Biochemist: The target is a type II toxin-antitoxin system RelE/ParE family toxin.

Target sequence: MNLRLREHPRARDELRDAASWYEEEPRLGDEFLDAIDATLTHILEWPLSAPRIPGWDRSPLVRSMGVKLFPYRVMYFITDTEIVILAYSHQKRYPGYWQNRFGS

Starting minibinder: MMSVEEVFRLFDEILDDPAFEGDQELRRVFDYLGELYHLFSRAKDPERRERYRQKLREKVEENRDALKEFVEKVTDPEAAERLAELLEEILSS

Predicted complex (target, then binder):
Amino acid sequence: MNLRLREHPRARDELRDAASWYEEEPRLGDEFLDAIDATLTHILEWPLSAPRIPGWDRSPLVRSMGVKLFPYRVMYFITDTEIVILAYSHQKRYPGYWQNRFGS
Amino acid sequence: MMSVEEVFRLFDEILDDPAFEGDQELRRVFDYLGELYHLFSRAKDPERRERYRQKLREKVEENRDALKEFVEKVTDPEAAERLAELLEEILSS
């Protein structure tokens, strides 16, 4: 089953902002990008492996996968044809802040 | 010679091109190139700037044949020409 990856524009903004932030002081911008890319590779290979977000009972079901070594999670949902990235979320963000992104 | 803003506009235009239909691997290559280019364009430290220049070059080299084939499929010929110029600039850097 080959699902197409689609990404909400505000998720792309979050990724770009986070990569820039990690480049400034600790000079880890490219390491952050590589960690995100590895997470996306895992999601594309095993889209159902990540746990569903606790306490989210609404449709569509949202899953999250942690980004190795960084305090970020990739929030996504799955349709019949797509994997849709909702957010690259810092772990301290308010749960569900991305809840208005389902209609892109 | 393209400015940084023109490069970002080109990436946005390319990612919306129908030629990406059914090619997830190549789309991810362009997404990654776009983000690396953002880091490259903002790098103030010469060693970090050179690191990103090298990573851009390596990524394009790894995908050289696929990227050349894609340039031939881009529906807007001006975008195709600018993409070819950008890829050659990256490879020669």

Structural biologist: All structures here are computed, and the binding outcomes are predicted from them rather than measured.

Biochemist: With Arg51Tyr, would the binder hold the target more firmly?

Structural biologist: No, far less firmly, the prediction says. Binder Arg51 forms salt bridges with target Asp30 and Glu31, and with tyrosine the binder cannot be placed reliably. That acidic patch probably needs a positive partner.

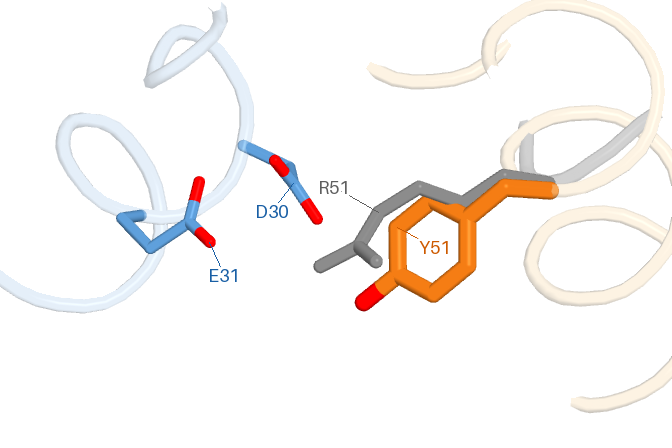
Arg51Tyr laid onto the earlier pose, with the old side chain gray, the new one orange, and target Asp30 and Glu31 blue. Only one of the repeated predictions is pictured each time, with dashes for its possible hydrogen bonds; the text goes by what most predictions agree on, which may be fewer bonds.

Biochemist: Does Glu35Gln damage binding?

Structural biologist: It doesn't; predicted binding improves, making this the incumbent, the design we build on. Glutamine gives up salt bridges to target Arg12 and Arg16, but hydrogen-bonds to the Arg16 backbone and lies against Leu15 as well as Leu33. A neutral amide may suit those leucines better than a charge. Target Arg12 also switches partners, from binder Asp31 to Asp12.

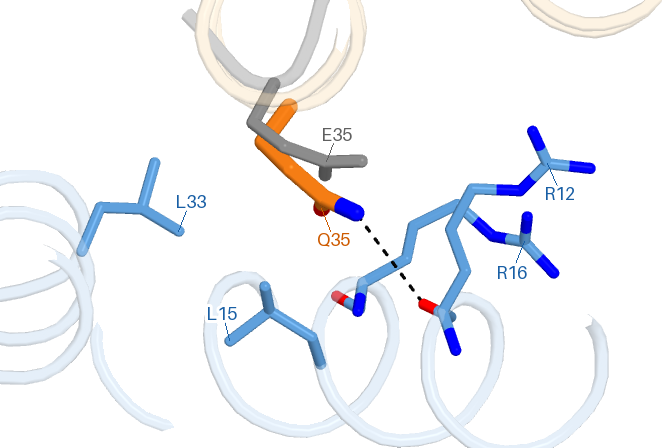
Glu35Gln with target Arg12, Leu15, Arg16 and Leu33.

Biochemist: Weaker or stronger with Glu21Asp?

Structural biologist: Neither, as modelled, so the incumbent stays. The binder's loop glutamate has no consistent contact, and aspartate only grazes target Arg4.

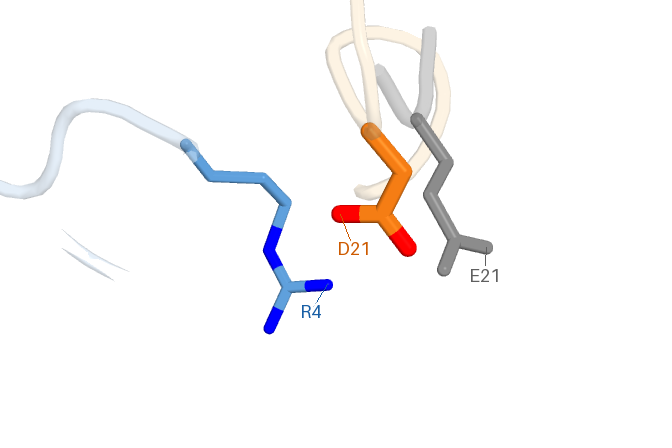
Glu21Asp with target Arg4.

Biochemist: Would Phe8Asn give a firmer hold?

Structural biologist: No, a looser one is predicted. Binder Phe8, on the first helix, rests against target Arg12, a contact the smaller, polar asparagine doesn't maintain. Binder Tyr32 also loses touch with target Leu33.

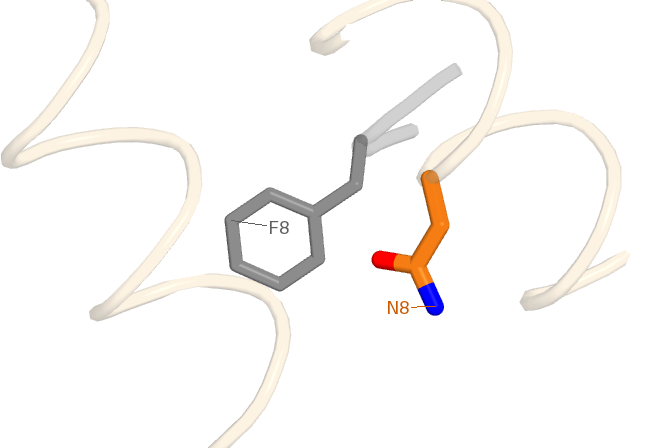
Phe8Asn, with the old binder laid onto the new pose and no target residue near enough to draw.

Biochemist: Assess whether Phe8Tyr harms binding.

Structural biologist: It does; computed binding suffers. Tyrosine keeps the ring yet also loses target Arg12, and binder Gln35 loses its hydrogen bond to the target Arg16 backbone. Phenylalanine's packing seems useful in this incumbent.

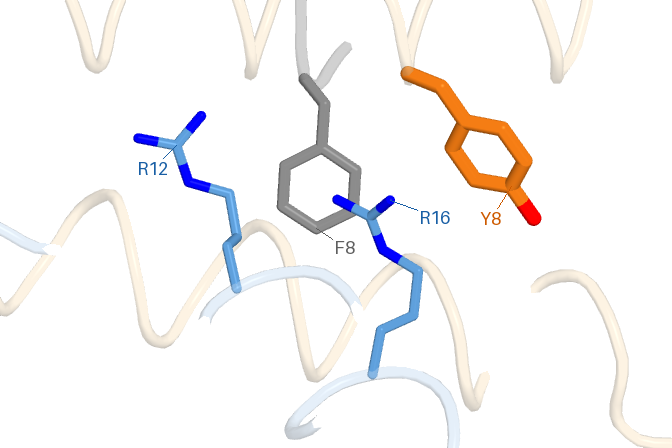
Phe8Tyr with target Arg12 and Arg16.

Biochemist: Is the binder weaker or stronger with Asp31Ile?

Structural biologist: Much stronger in the prediction, and Ile31 joins Gln35 in the incumbent. The aspartate sits near target Glu7, another negative charge, whereas isoleucine nestles against Glu7 and Leu40. Trading repulsion for nonpolar packing probably explains the gain. Around target Arg12, binder Leu15 and Asp16 make contact as Phe8 lets go.

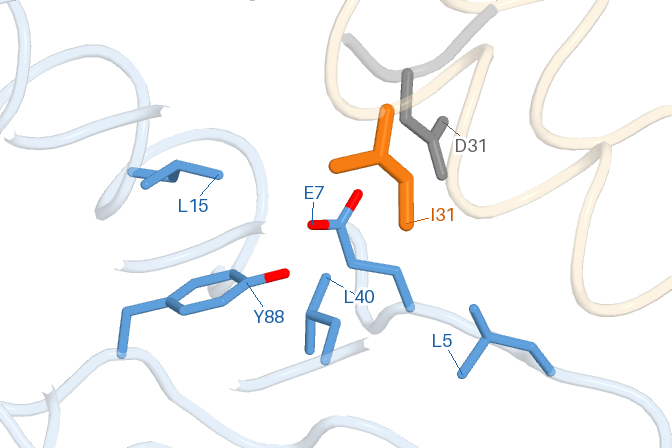
Asp31Ile with target Leu5, Glu7, Leu15, Leu40 and Tyr88.

Biochemist: Would Gln35Arg tighten the grip?

Structural biologist: No, it is expected to loosen it. Arginine gains a salt bridge to target Glu7 and a hydrogen bond to Tyr88, but forfeits glutamine's hydrogen bonds to the target backbone at Arg12 and Arg16. The glutamine's fit is apparently worth more.

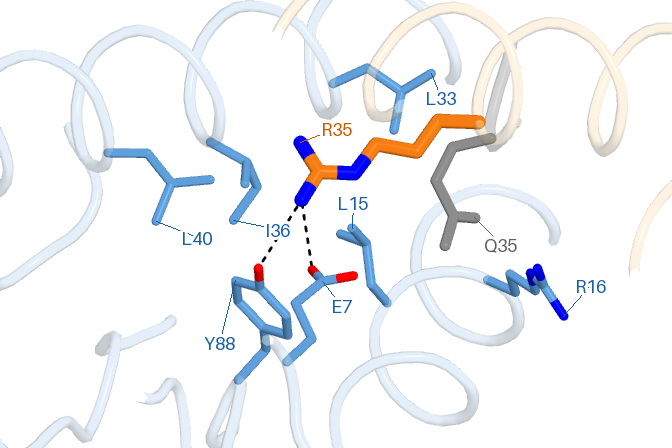
Gln35Arg with target Glu7, Leu15, Arg16, Leu33 and Tyr88.

Biochemist: Does Arg48Lys hurt binding?

Structural biologist: It does; modelled binding drops. Binder Arg48 bridges target Glu23 and Asp30 and hydrogen-bonds to the target Arg27 backbone. Lysine keeps Glu23 but shifts toward target Glu25 and Leu28. Charge alone seems insufficient: arginine's broad guanidinium group can join partners that a single amine cannot.

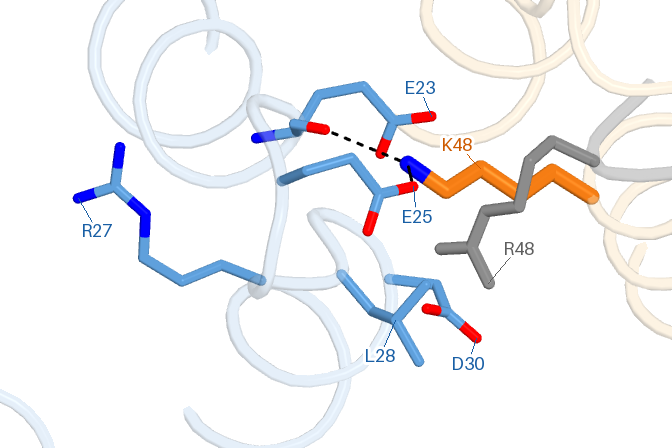
Arg48Lys with target Glu23, Glu25, Arg27, Leu28 and Asp30.

Biochemist: Weaker or stronger with Tyr32Asn?

Structural biologist: Neither, by prediction, so Tyr32 stays. The tyrosine lies across target Leu33, Asp34 and Asp37 and hydrogen-bonds to Asp34, while asparagine touches only Asp37. Binder His38 gains a hydrogen bond to target Ser20, but the contacts don't clearly explain the tolerance.

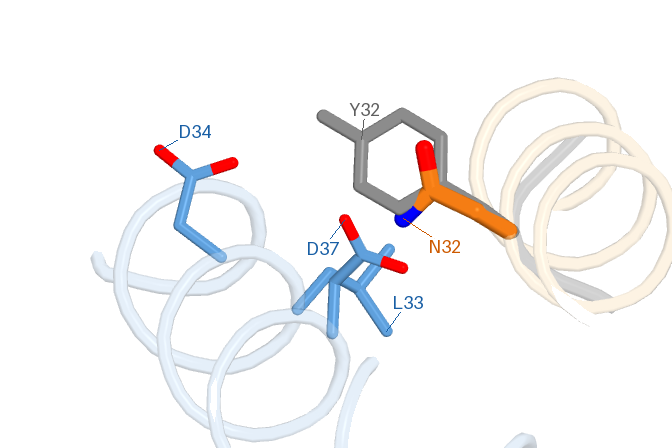
Tyr32Asn with target Leu33, Asp34 and Asp37.

Biochemist: Would the binder hold on more firmly with Gln24Pro?

Structural biologist: Yes, more firmly as computed, and the incumbent takes this substitution. Glutamine touches target Leu44, and proline reaches Leu5 too. Its nonpolar ring plausibly suits these leucines, and proline is often comfortable near the start of a helix, here the binder's second.

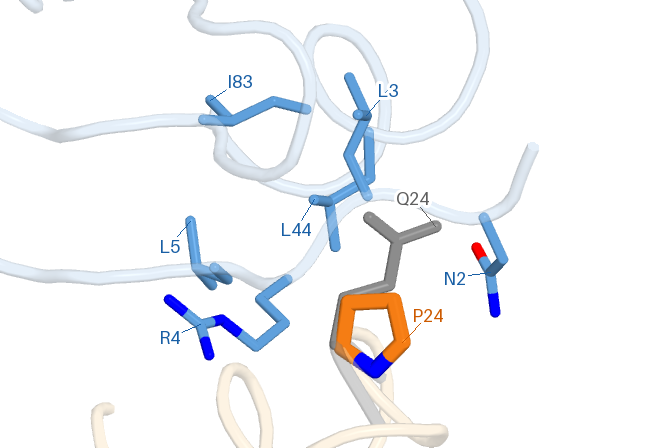
Gln24Pro with target Asn2, Leu3, Arg4, Leu5, Leu44 and Ile83.

Biochemist: Assess whether Arg28Tyr damages binding.

Structural biologist: It does; predicted binding suffers badly. Binder Arg28 runs along target Asp37, Leu40, Thr41 and Leu44, with a salt bridge to Asp37 and a hydrogen bond to Thr41. Tyrosine retains only Leu44, suggesting that both the flexible stem and the charged tip matter.

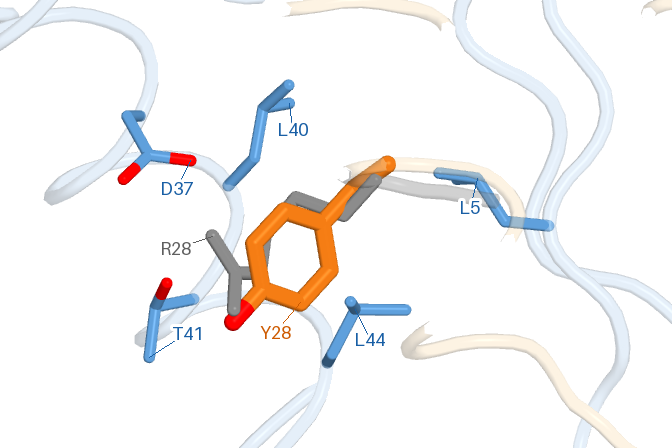
Arg28Tyr with target Leu5, Asp37, Leu40, Thr41 and Leu44.

Biochemist: Weaker or stronger with Arg51Lys?

Structural biologist: Neither, in the model, and the incumbent keeps arginine. Both form a salt bridge to target Asp30. Taken with the tyrosine round, this suggests that positive charge is what counts here.

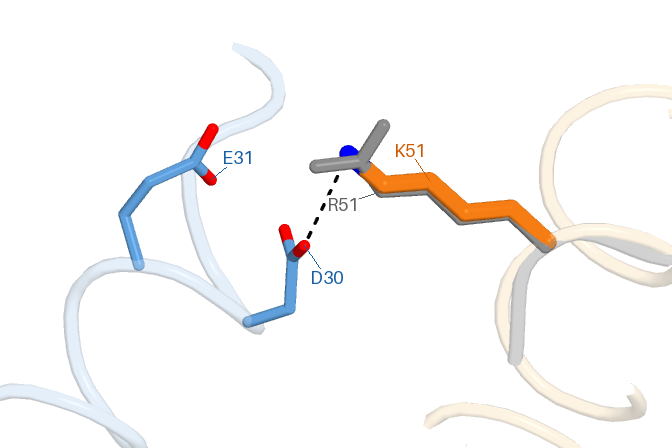
Arg51Lys with target Asp30 and Glu31.

Biochemist: Would His38Lys make the hold firmer?

Structural biologist: No, the predicted hold is far weaker. Binder His38 leans against target Arg16, whereas lysine pairs with target Asp17 and the binder docks differently. A full positive charge may be unwelcome beside Arg16, though the changed pose leaves the cause uncertain.

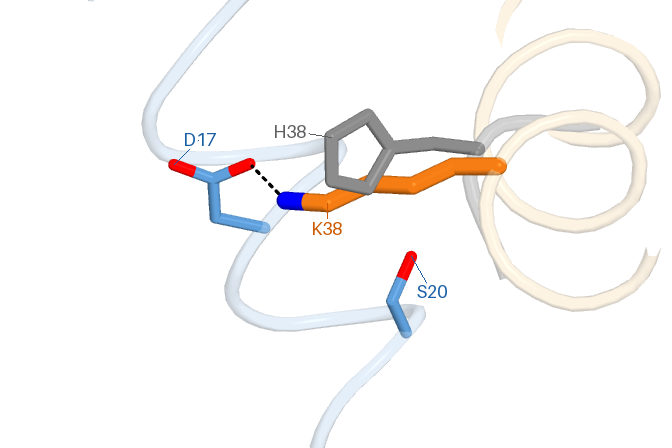
His38Lys with target Asp17 and Ser20, the old binder laid onto the new pose.

Biochemist: Does Lys55Gln impair binding?

Structural biologist: It does, severely, according to the prediction. Binder Lys55, on the third helix, forms salt bridges with target Asp30 and Asp34. With neutral glutamine no dependable arrangement emerges, presumably because that attraction helps position the helix.

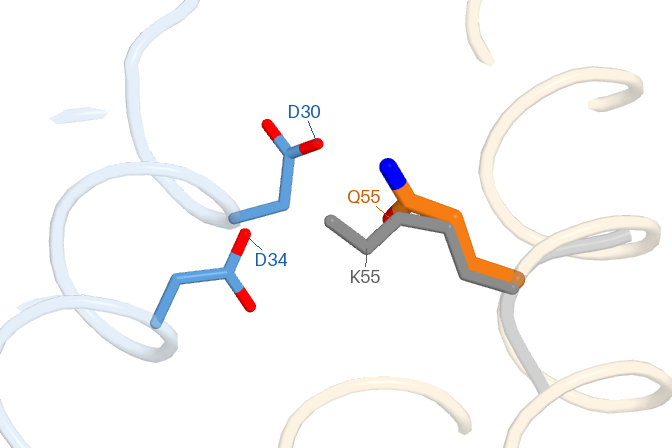
Lys55Gln laid onto the earlier pose, with target Asp30 and Asp34.

Biochemist: Weaker or stronger with Glu21Phe?

Structural biologist: Neither is predicted, so Glu21 remains. In this incumbent it touches target Arg4 and forms a salt bridge with it, while phenylalanine keeps only the packing. As in the aspartate round, this loop position looks permissive.

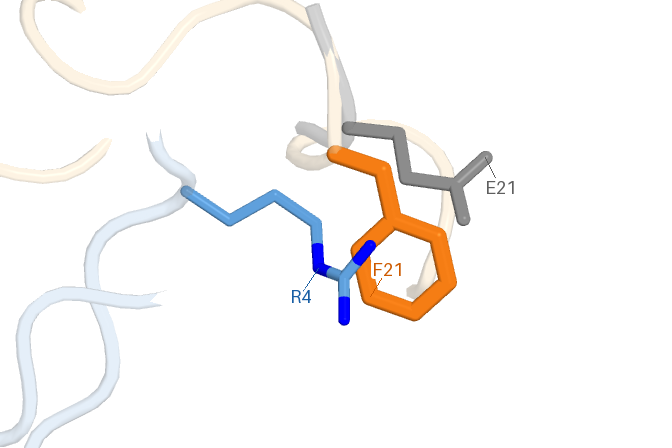
Glu21Phe with target Arg4.

Biochemist: Would the binder grip more tightly with Gln35Tyr?

Structural biologist: No, far less tightly as modelled. Tyrosine keeps the hydrogen bond to the target backbone at Arg12 but loses the one at Arg16. Binder Leu36 also parts from target Leu33, and binder Arg27 from the target Leu5 backbone. The bulky ring may unsettle the surrounding fit.

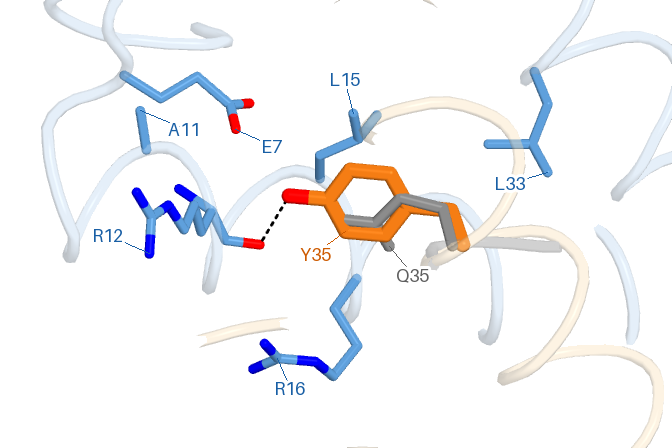
Gln35Tyr with target Glu7, Ala11, Arg12, Leu15, Arg16 and Leu33.

Biochemist: Assess whether Leu36Ala harms binding.

Structural biologist: It does; computed binding falls sharply. Binder Leu36 meets target Leu33, while the short alanine has no lasting contact. Binder Arg28, Tyr32 and Gln35 lose interactions too, so the leucine may help seat the whole second helix.

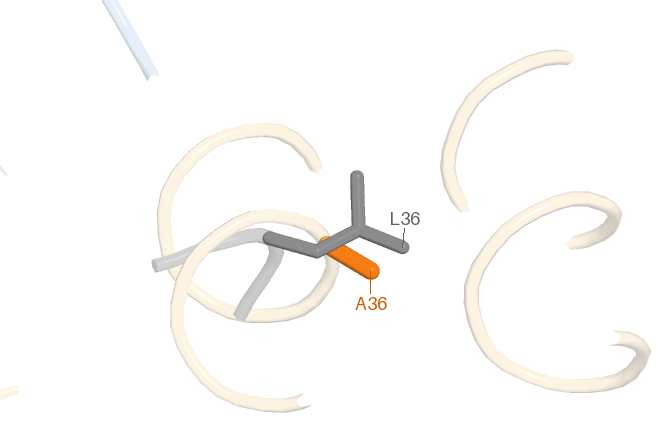
Leu36Ala, with the old binder laid onto the new pose and no target residue near enough to draw.

Biochemist: Weaker or stronger with Leu39Lys?

Structural biologist: Far weaker, by prediction. Binder Leu39 tucks among target Ala19, Glu23, Gly29 and Leu33, and the lysine variant yields no trustworthy pose. Burying a charge against this largely nonpolar patch is probably costly.

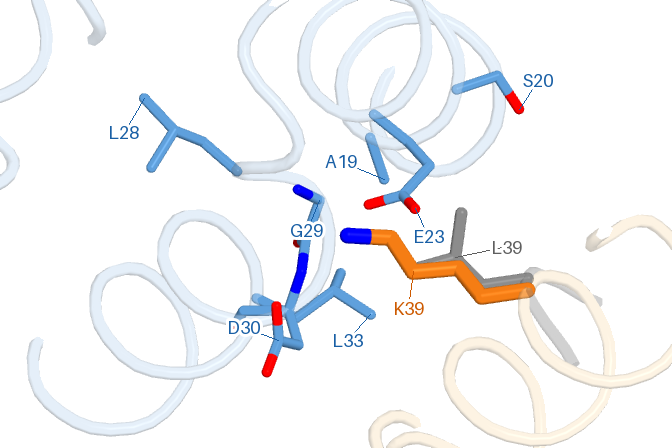
Leu39Lys laid onto the earlier pose, with target Ala19, Glu23, Gly29 and Leu33.

Biochemist: Which design comes out best overall?

Structural biologist: The one carrying Gln24Pro/Asp31Ile/Glu35Gln. It is predicted to bind far better than the start, and its interface is modelled with confidence.

Final sequence: MMSVEEVFRLFDEILDDPAFEGDPELRRVFIYLGQLYHLFSRAKDPERRERYRQKLREKVEENRDALKEFVEKVTDPEAAERLAELLEEILSS

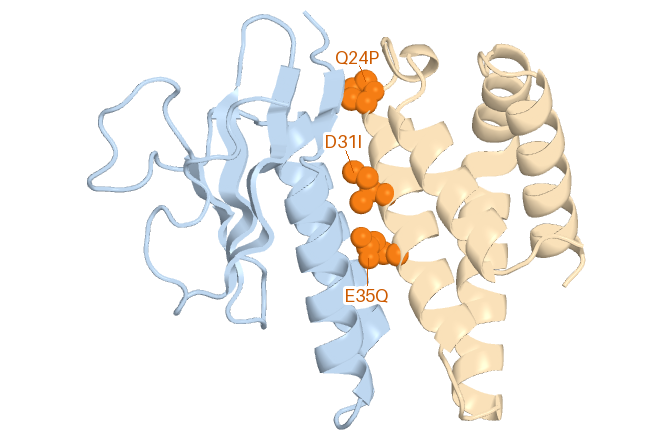
The final complex, with the target pale blue, the binder pale orange and the Gln24Pro/Asp31Ile/Glu35Gln side chains as orange spheres.

Biochemist: What does this target want from a binder?

Structural biologist: Along the binder's second helix, the predictions favor nonpolar side chains: Pro24 against target Leu5 and Leu44, Ile31 beside target Glu7, and Leu36 and Leu39 around target Leu33. Among them, they favor Gln35 for bonding to the target backbone, Arg28 for target Asp37 and Thr41, and His38 next to target Arg16.

On the third helix, they favor positive charges facing target Glu23, Asp30 and Asp34: arginine at binder position 48, arginine or lysine at 51, and lysine at 55. Binder positions 21 and 32 tolerate the substitutions tried.

They disfavor an acid at binder position 31, a charge or a bulky ring at 35, lysine at 38 or 39, trimming Leu36, and removing the charge at 28, 51 or 55. Replacing binder Phe8 with asparagine or tyrosine is also disfavored, at least while it touches target Arg12.